The target was the enamine deaminase RidA from Bacteroidota.

Target sequence (residues cited without a prefix): MEKRVINPWQWQATSAYMQAVEVKQPTATLYCAGQAAIDANGVPSTGDMRAQLRQVLSNVEQVVMAAGYQCRDIVQLRLYTTDTAALFGPEGCFDVFTDWVAVHQIQAAATMVEINFLAYEGLQVEVDAVAVR

Starting antibody Fv (heavy chain H:, light chain L:, each numbered sequentially): VH: QVQLQQSGPRLVRPSQTLSLTCAISGDLISTSSFPRNWIRQSPSRGLEWLGYTYHFNQQSNDYAVSVKSRITVNPDTSRNQFTLQLNSVTPEDTALYYCAREKFFGALKYWGQGTLVTVSS VL: QSALTQPASVSGSPGQSITISCTGTSSVVGFFDFVSWYQQHPDKAPKVLLYYRNFRPSGVSSRFSGSKSGNTASLTISGLQAEDQADYHCSSPSSSEFVVFGGGTKLTVL

The predicted pose of the binder on its target:
Amino acid sequence: MEKRVINPWQWQATSAYMQAVEVKQPTATLYCAGQAAIDANGVPSTGDMRAQLRQVLSNVEQVVMAAGYQCRDIVQLRLYTTDTAALFGPEGCFDVFTDWVAVHQIQAAATMVEINFLAYEGLQVEVDAVAVR
Amino acid sequence: QVQLQQSGPRLVRPSQTLSLTCAISGDLISTSSFPRNWIRQSPSRGLEWLGYTYHFNQQSNDYAVSVKSRITVNPDTSRNQFTLQLNSVTPEDTALYYCAREKFFGALKYWGQGTLVTVSS
Amino acid sequence: QSALTQPASVSGSPGQSITISCTGTSSVVGFFDFVSWYQQHPDKAPKVLLYYRNFRPSGVSSRFSGSKSGNTASLTISGLQAEDQADYHCSSPSSSEFVVFGGGTKLTVL
């Protein structure tokens, strides 16, 4: 398997994503469901954005590991939020996501969008992932 | 809370190297994904961004075009610090020097106290 | 020479609204929503007032607001107060540098 990162511009050099990741001849591909801030017993979080994002990323990690992959195998991430100010504002917690990406040495293409509603009332963030090996 | 504390000499002779250090508390340069910046300010030129060091998977750097040939910014992860070295200084490099950390979208939220450096014989 | 042009000074009376402009090329001010504004009192480091579109740190008055049209970003201070007397700086990324600052604007409250 060969993986190649493509970044044609410099303006995003300090962002925690790649413009493209090309994968040739993978032996397997893992498509993860979107993870919301729901615990192992199916109970939705009542916490703030920071607590929810930590739970979401922990859930992504658990799914990836349960499948026999490592988080560094992730090549695509999509982030869905109901509240971009809670991520990027003055008390914002987006560093939870960017630090998680750095710690796991993830080089992934990414999309982030704001949406009106997630599937469960009170939930503010969801992340899905694609991993390859 | 993130705090930046600067140190370094206040007088540098022309043609020498200006060296400044920025110590970080409340944050770890080795595990944090925020660029660490140097800025200077003079009455004639105002604020000038000089460069950053960014520790994401590996060190990367970017520098202002005006100083790119003379500048180096390096992390010191063991001391939780980052440094500025500006070579071959002239009196035009006399300025108030700041270190700063970005928060999001290039916004420099955390600033050191400033160090006035005079380049003079 | 800064790639971002600000007026050298502006003045206003208490209670008035004033606007400070920051003009550049499309590769600077028109480059996404990444304009930031800083307030700087004498002998102090700059303090970020607004960044991105209009994200405002805790403790920054809602009297400060930002806008952008074409290659010009504007900081508006409504209900001008004596404590607003300071230097104001804009910044933006450019195609070649992480951050470019404007030349600065001295605001005098009359």

All structures and binding effects below were computed, and none was measured experimentally.

The H:Y54L + L:F55L variant's predicted affinity fell sharply from that of the starting design. H:Y54 in CDR-H2 had rested against T14, and L:F55 in CDR-L2 had covered A85, F88 and G89. Leucine kept both sites hydrophobic but gave up the broad aromatic faces. The variant had no reliable pose, and neither change could be blamed alone.

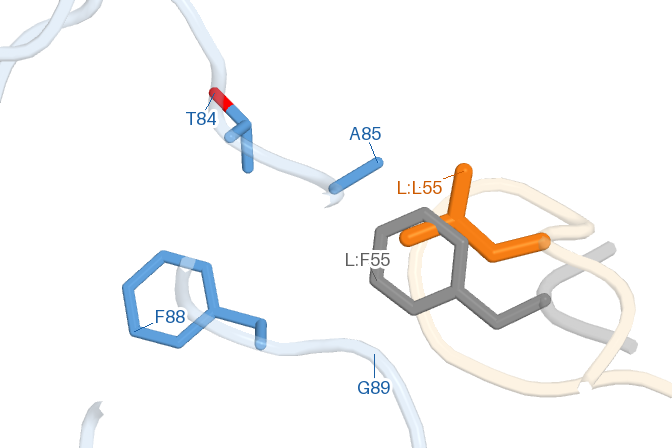
L:F55L beside T84, A85, F88 and G89, with the old side chain gray, the new one orange and target residues blue. Each close-up shows one of several predicted models, with close polar atoms joined by dashes; only those that persist from model to model count as bonds in the text.

Incorporating H:F104K + L:F32L was predicted to reduce affinity greatly. H:F104 in CDR-H3 had nestled against F88, G92 and F94, whereas L:F32 in CDR-L1 had no consistent partner. The new binding mode was uncertain, but a charge placed against that aromatic patch seemed the likelier cause.

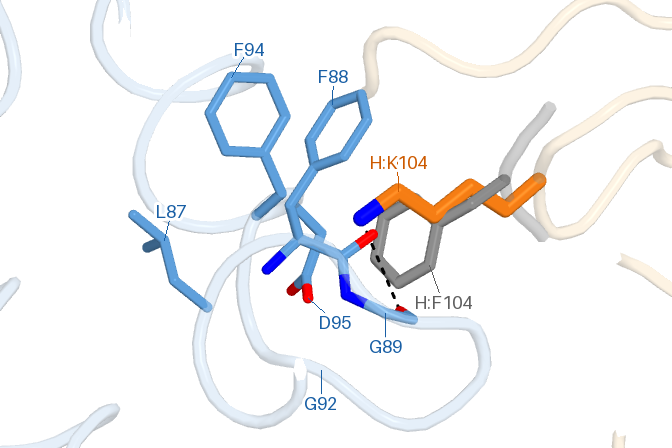
H:F104K shown with target residues F88, G92, F94 and D95.

H:F104I + L:F32W + L:Y51N + L:P57V left the binder about equally potent in predicted binding. H:I104 still met F88 and F94 but not G92, and L:W32 reached W11. Framework residue L:Y51 had hydrogen-bonded to the F88 and G89 backbone; the asparagine instead leaned on P90, as did L:V57 in CDR-L2. Elsewhere, H:S33 and H:K103 gained bonds to the backbone of D99 and G92, respectively, but H:K103 approached the like-charged R50 and L:F55 left F88. Gains and losses may have cancelled, and the starting sequence remained the working design.

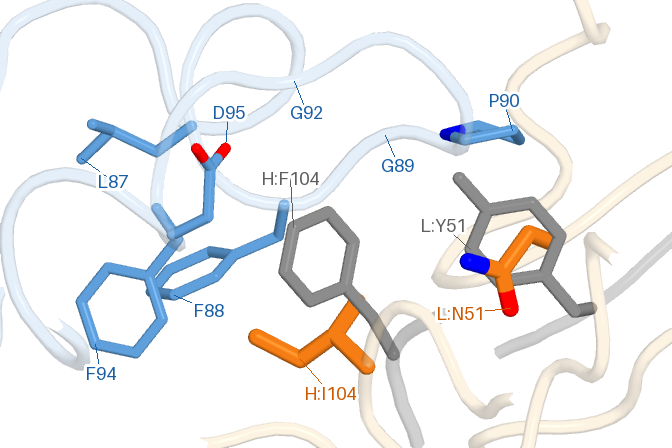
H:F104I and L:Y51N shown with target residues F88, G89, P90 and F94.

H:Y54L + L:F32L + L:F55L + L:P57L likely made the Fv a looser binder, according to the prediction. The rings facing T14 and the A85, F88 and G89 surface were again removed, along with a proline that had only grazed P90. With no dependable pose, contacts could not explain why this cost less than H:Y54L + L:F55L alone.

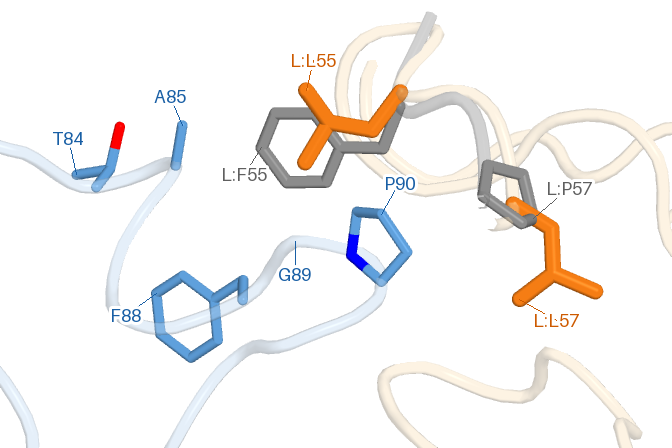
L:F55L and L:P57L near target residues A85, F88, G89 and P90.

Next, H:S60E + H:K103L was examined. Predicted binding was enhanced, and this became the working design. H:E60 in CDR-H2 brushed M18, where serine had made no lasting contact. In CDR-H3, H:K103 had skimmed G89, P90 and G92, while leucine skimmed only P90. H:S33 also gained a hydrogen bond to the D99 backbone. These light contacts did not reveal which change helped.

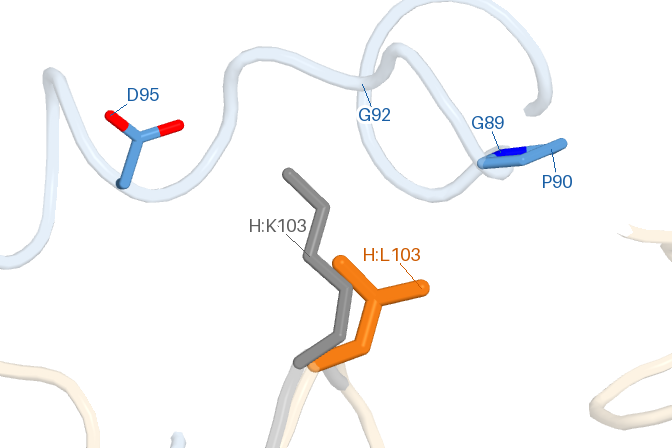
H:K103L alongside target residues G89, P90, G92 and D95.

The H:Y54L + H:E60L + H:F104Y + L:P57M variant showed much better predicted binding and became the working design. H:Y104 preserved the ring contacts with F88, G92 and F94, and added hydrogen bonds to the backbone from G92 through D95 and to the D95 side chain. H:L54 stayed against A13 but lost the tyrosine's bond to that residue's backbone. H:L60 also settled on A13, H:F56 reached V103, and L:M57 remained at the edge of P90. The new hydroxyl at H:104 was a plausible source of the gain, though no variant isolated it.

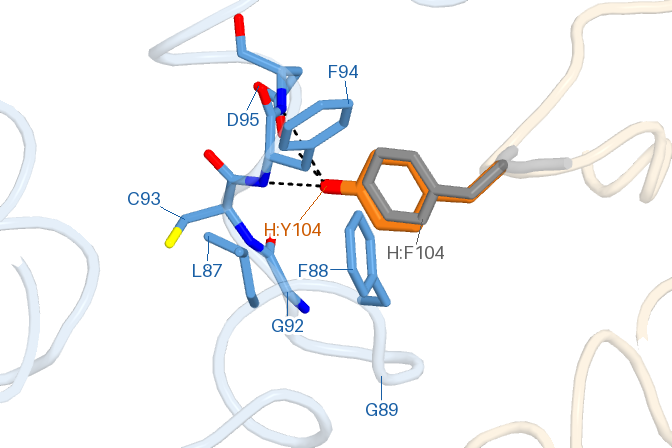
H:F104Y shown with target residues F88, G92, C93, F94 and D95.

The H:S32A + H:L60D + H:Y104R + L:F34Y variant's computed affinity decreased. H:R104 kept contact with F88, bonded to the G89 and G92 backbone and formed a salt bridge with D95, but no longer lay against G92 or F94. H:D60 and H:L54 both came away from A13, and H:F56 from V103. Position H:32 still only grazed D99, and L:34 still had no regular partner. The salt bridge apparently could not repay the lost nonpolar contact.

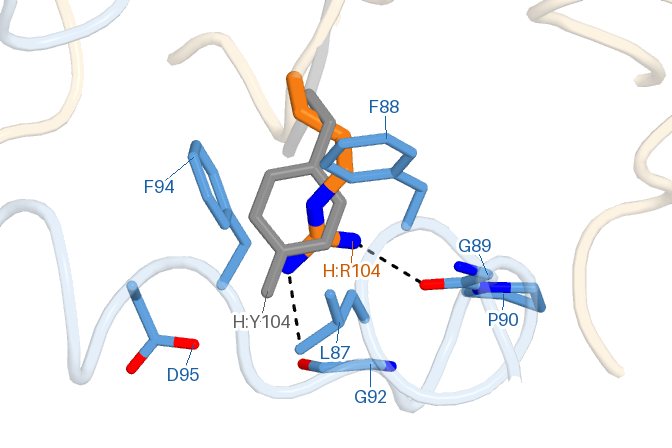
H:Y104R shown with target residues F88, G89, G92, F94 and D95.

Incorporating H:S33M + H:F56D was expected to reduce affinity severely. H:S33 in CDR-H1 had hydrogen-bonded to T98 and D99, and H:F56 in CDR-H2 had covered A102 and V103 on the same helical stretch. No trustworthy pose emerged. Methionine lacked the serine's hydroxyl, and aspartate brought charge to a nonpolar surface, so either could have hurt.

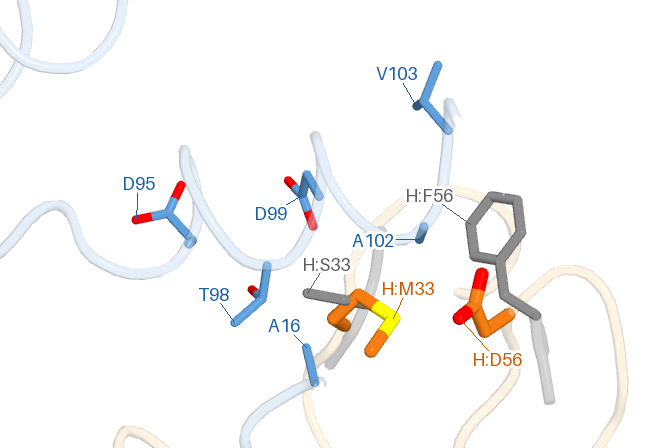
H:S33M and H:F56D near target residues T98, D99, A102 and V103.

H:N57L rendered the binder far less potent in modelled binding than the working design. This CDR-H2 asparagine had made only glancing contact with M18, whereas leucine lay against Q105. L:Y51 gained contact with F88 and L:M57 with P90, while H:L54 lost A13. The contacts did not account for so large a drop; the asparagine may have supported the loop's shape.

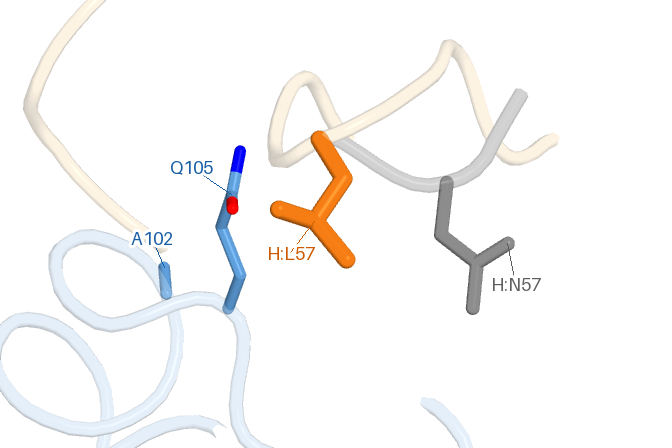
H:N57L near target residues A102 and Q105, with the earlier binder overlaid on the new pose.

H:E102D likely made the Fv a tighter binder, as modelled, and was carried into the working design. The CDR-H3 glutamate had just reached T14, while the shorter aspartate had no persistent target contact. H:Y104 also lost its bond to the D95 backbone. The contacts did not explain the gain, although the same charge on a shorter side chain may have suited the loop better.

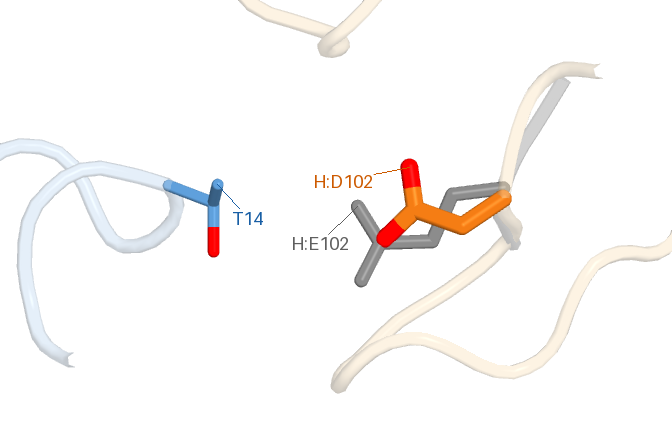
H:E102D shown with target residue T14.

H:L60N was then examined. Predicted binding was diminished by it. Leucine had rested on A13 and M18, whereas asparagine only brushed Q10 and A13. H:L54 picked up T14, evidently without making up the difference. Because this change came alone and size differed little, it suggested a preference for nonpolar character at H:60.

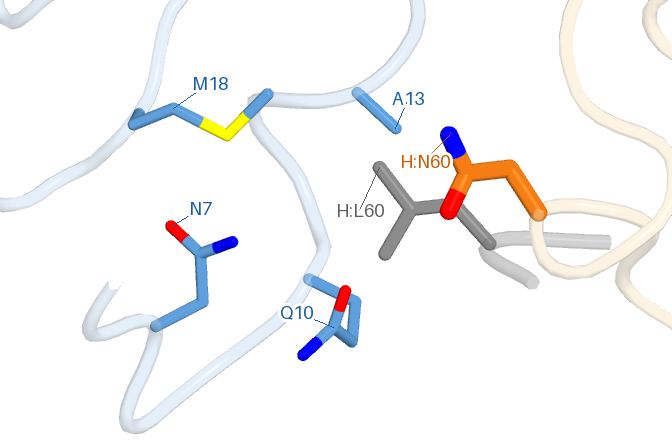
H:L60N beside target residues N7, Q10, A13 and M18.

The H:S32G + H:N57T + L:Y52R + L:F98L variant showed much poorer computed binding. L:Y52 in CDR-L2 had leaned on F88, and L:F98 in CDR-L3 on T14. H:S32 had been marginal to D99, and H:N57 to M18 and Q107. The variant could not be placed reliably, leaving both the lost rings and the replacement of H:N57 as possible causes.

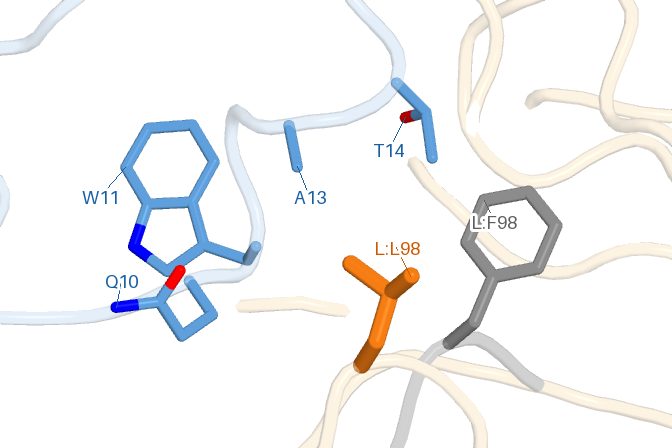
L:F98L near target residues Q10, W11, A13 and T14.

The H:S33R + H:F34N + H:F56E + H:F105W variant's predicted affinity decreased steeply. H:R33 lay against A102, without the serine's bonds to T98 and D99. H:N34 lost the ring's contact with D95, and H:E56 lost A102 and V103. H:L60 also left A13, and H:Y104 left G92. H:W105 in CDR-H3 held on to F88 and added a hydrogen bond to S15, which was apparently too little to offset those losses.

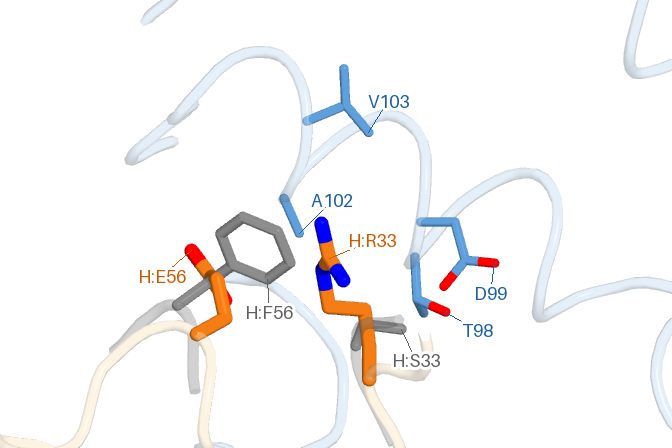
H:S33R and H:F56E shown with target residues T98, D99, A102 and V103.

Incorporating H:S32Y + H:S33T + H:L103P + L:Y51T was predicted to reduce affinity markedly. H:T33 kept bonds to T98 and D99, though not to the D99 backbone, and H:Y32 remained peripheral. L:T51 lost the tyrosine's bonds to the F88 and G89 backbone and merely skimmed P90. H:P103 withdrew from G89 and P90, and neighboring H:Y104 lost G92, perhaps because proline reshaped CDR-H3. A new bond from L:R53 to T84 and contact between L:M57 and P90 did not appear to compensate.

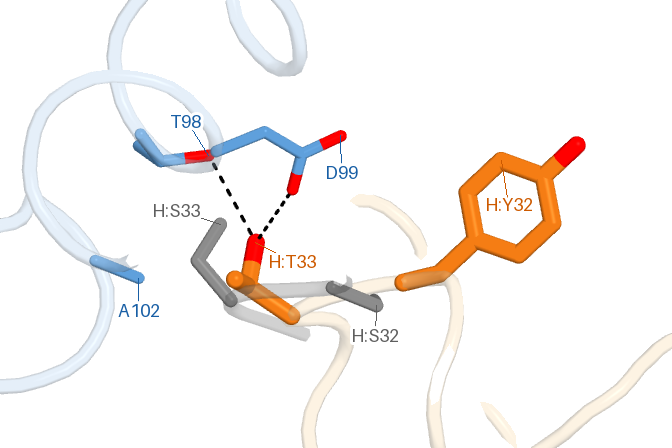
H:S33T and H:S32Y beside target residues T98, D99 and A102.

The best design overall carried H:Y54L + H:S60L + H:E102D + H:K103L + H:F104Y + L:P57M. It was predicted to bind far better than the start, with a confidently modelled interface.

Final sequence: VH: QVQLQQSGPRLVRPSQTLSLTCAISGDLISTSSFPRNWIRQSPSRGLEWLGYTLHFNQQLNDYAVSVKSRITVNPDTSRNQFTLQLNSVTPEDTALYYCARDLYFGALKYWGQGTLVTVSS VL: QSALTQPASVSGSPGQSITISCTGTSSVVGFFDFVSWYQQHPDKAPKVLLYYRNFRMSGVSSRFSGSKSGNTASLTISGLQAEDQADYHCSSPSSSEFVVFGGGTKLTVL

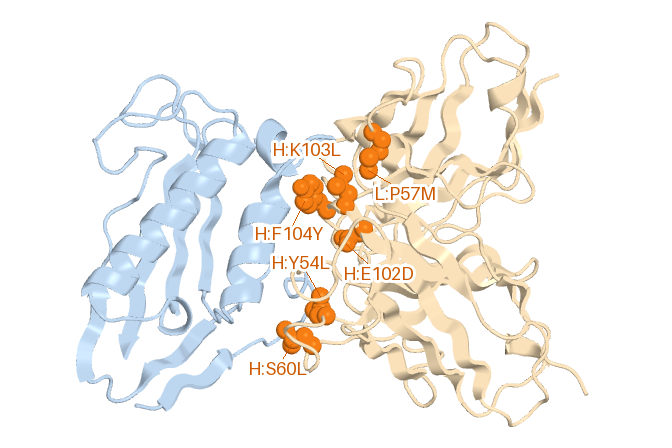
The whole final complex, with the target pale blue, the binder pale orange and side chains that differ from the start as orange spheres.

Taken together, the predictions favored aromatic side chains around the target's F88, supplied by H:Y104, H:F105, L:Y52 and L:F55. Tyrosine suited H:104 and L:51, where it combined ring contact with hydrogen bonds to the target backbone between F88 and F94. The neighboring helical surface favored a small hydroxyl residue, H:S33, at T98 and D99, with H:F34 against D95 and H:F56 over A102 and V103. The loop bearing A13, T14 and M18 was met by largely nonpolar side chains: H:P35, H:Y52, H:L54, H:L60 and L:F98.

Single changes supported aspartate over glutamate at H:102, leucine over asparagine at H:60, and asparagine over leucine at H:57. Less directly, since the changes came in groups, the predictions argued against positive charge at H:104, acidic residues at H:56, bulky ones at H:33, proline at H:103, and stripping the light chain of its contacting rings.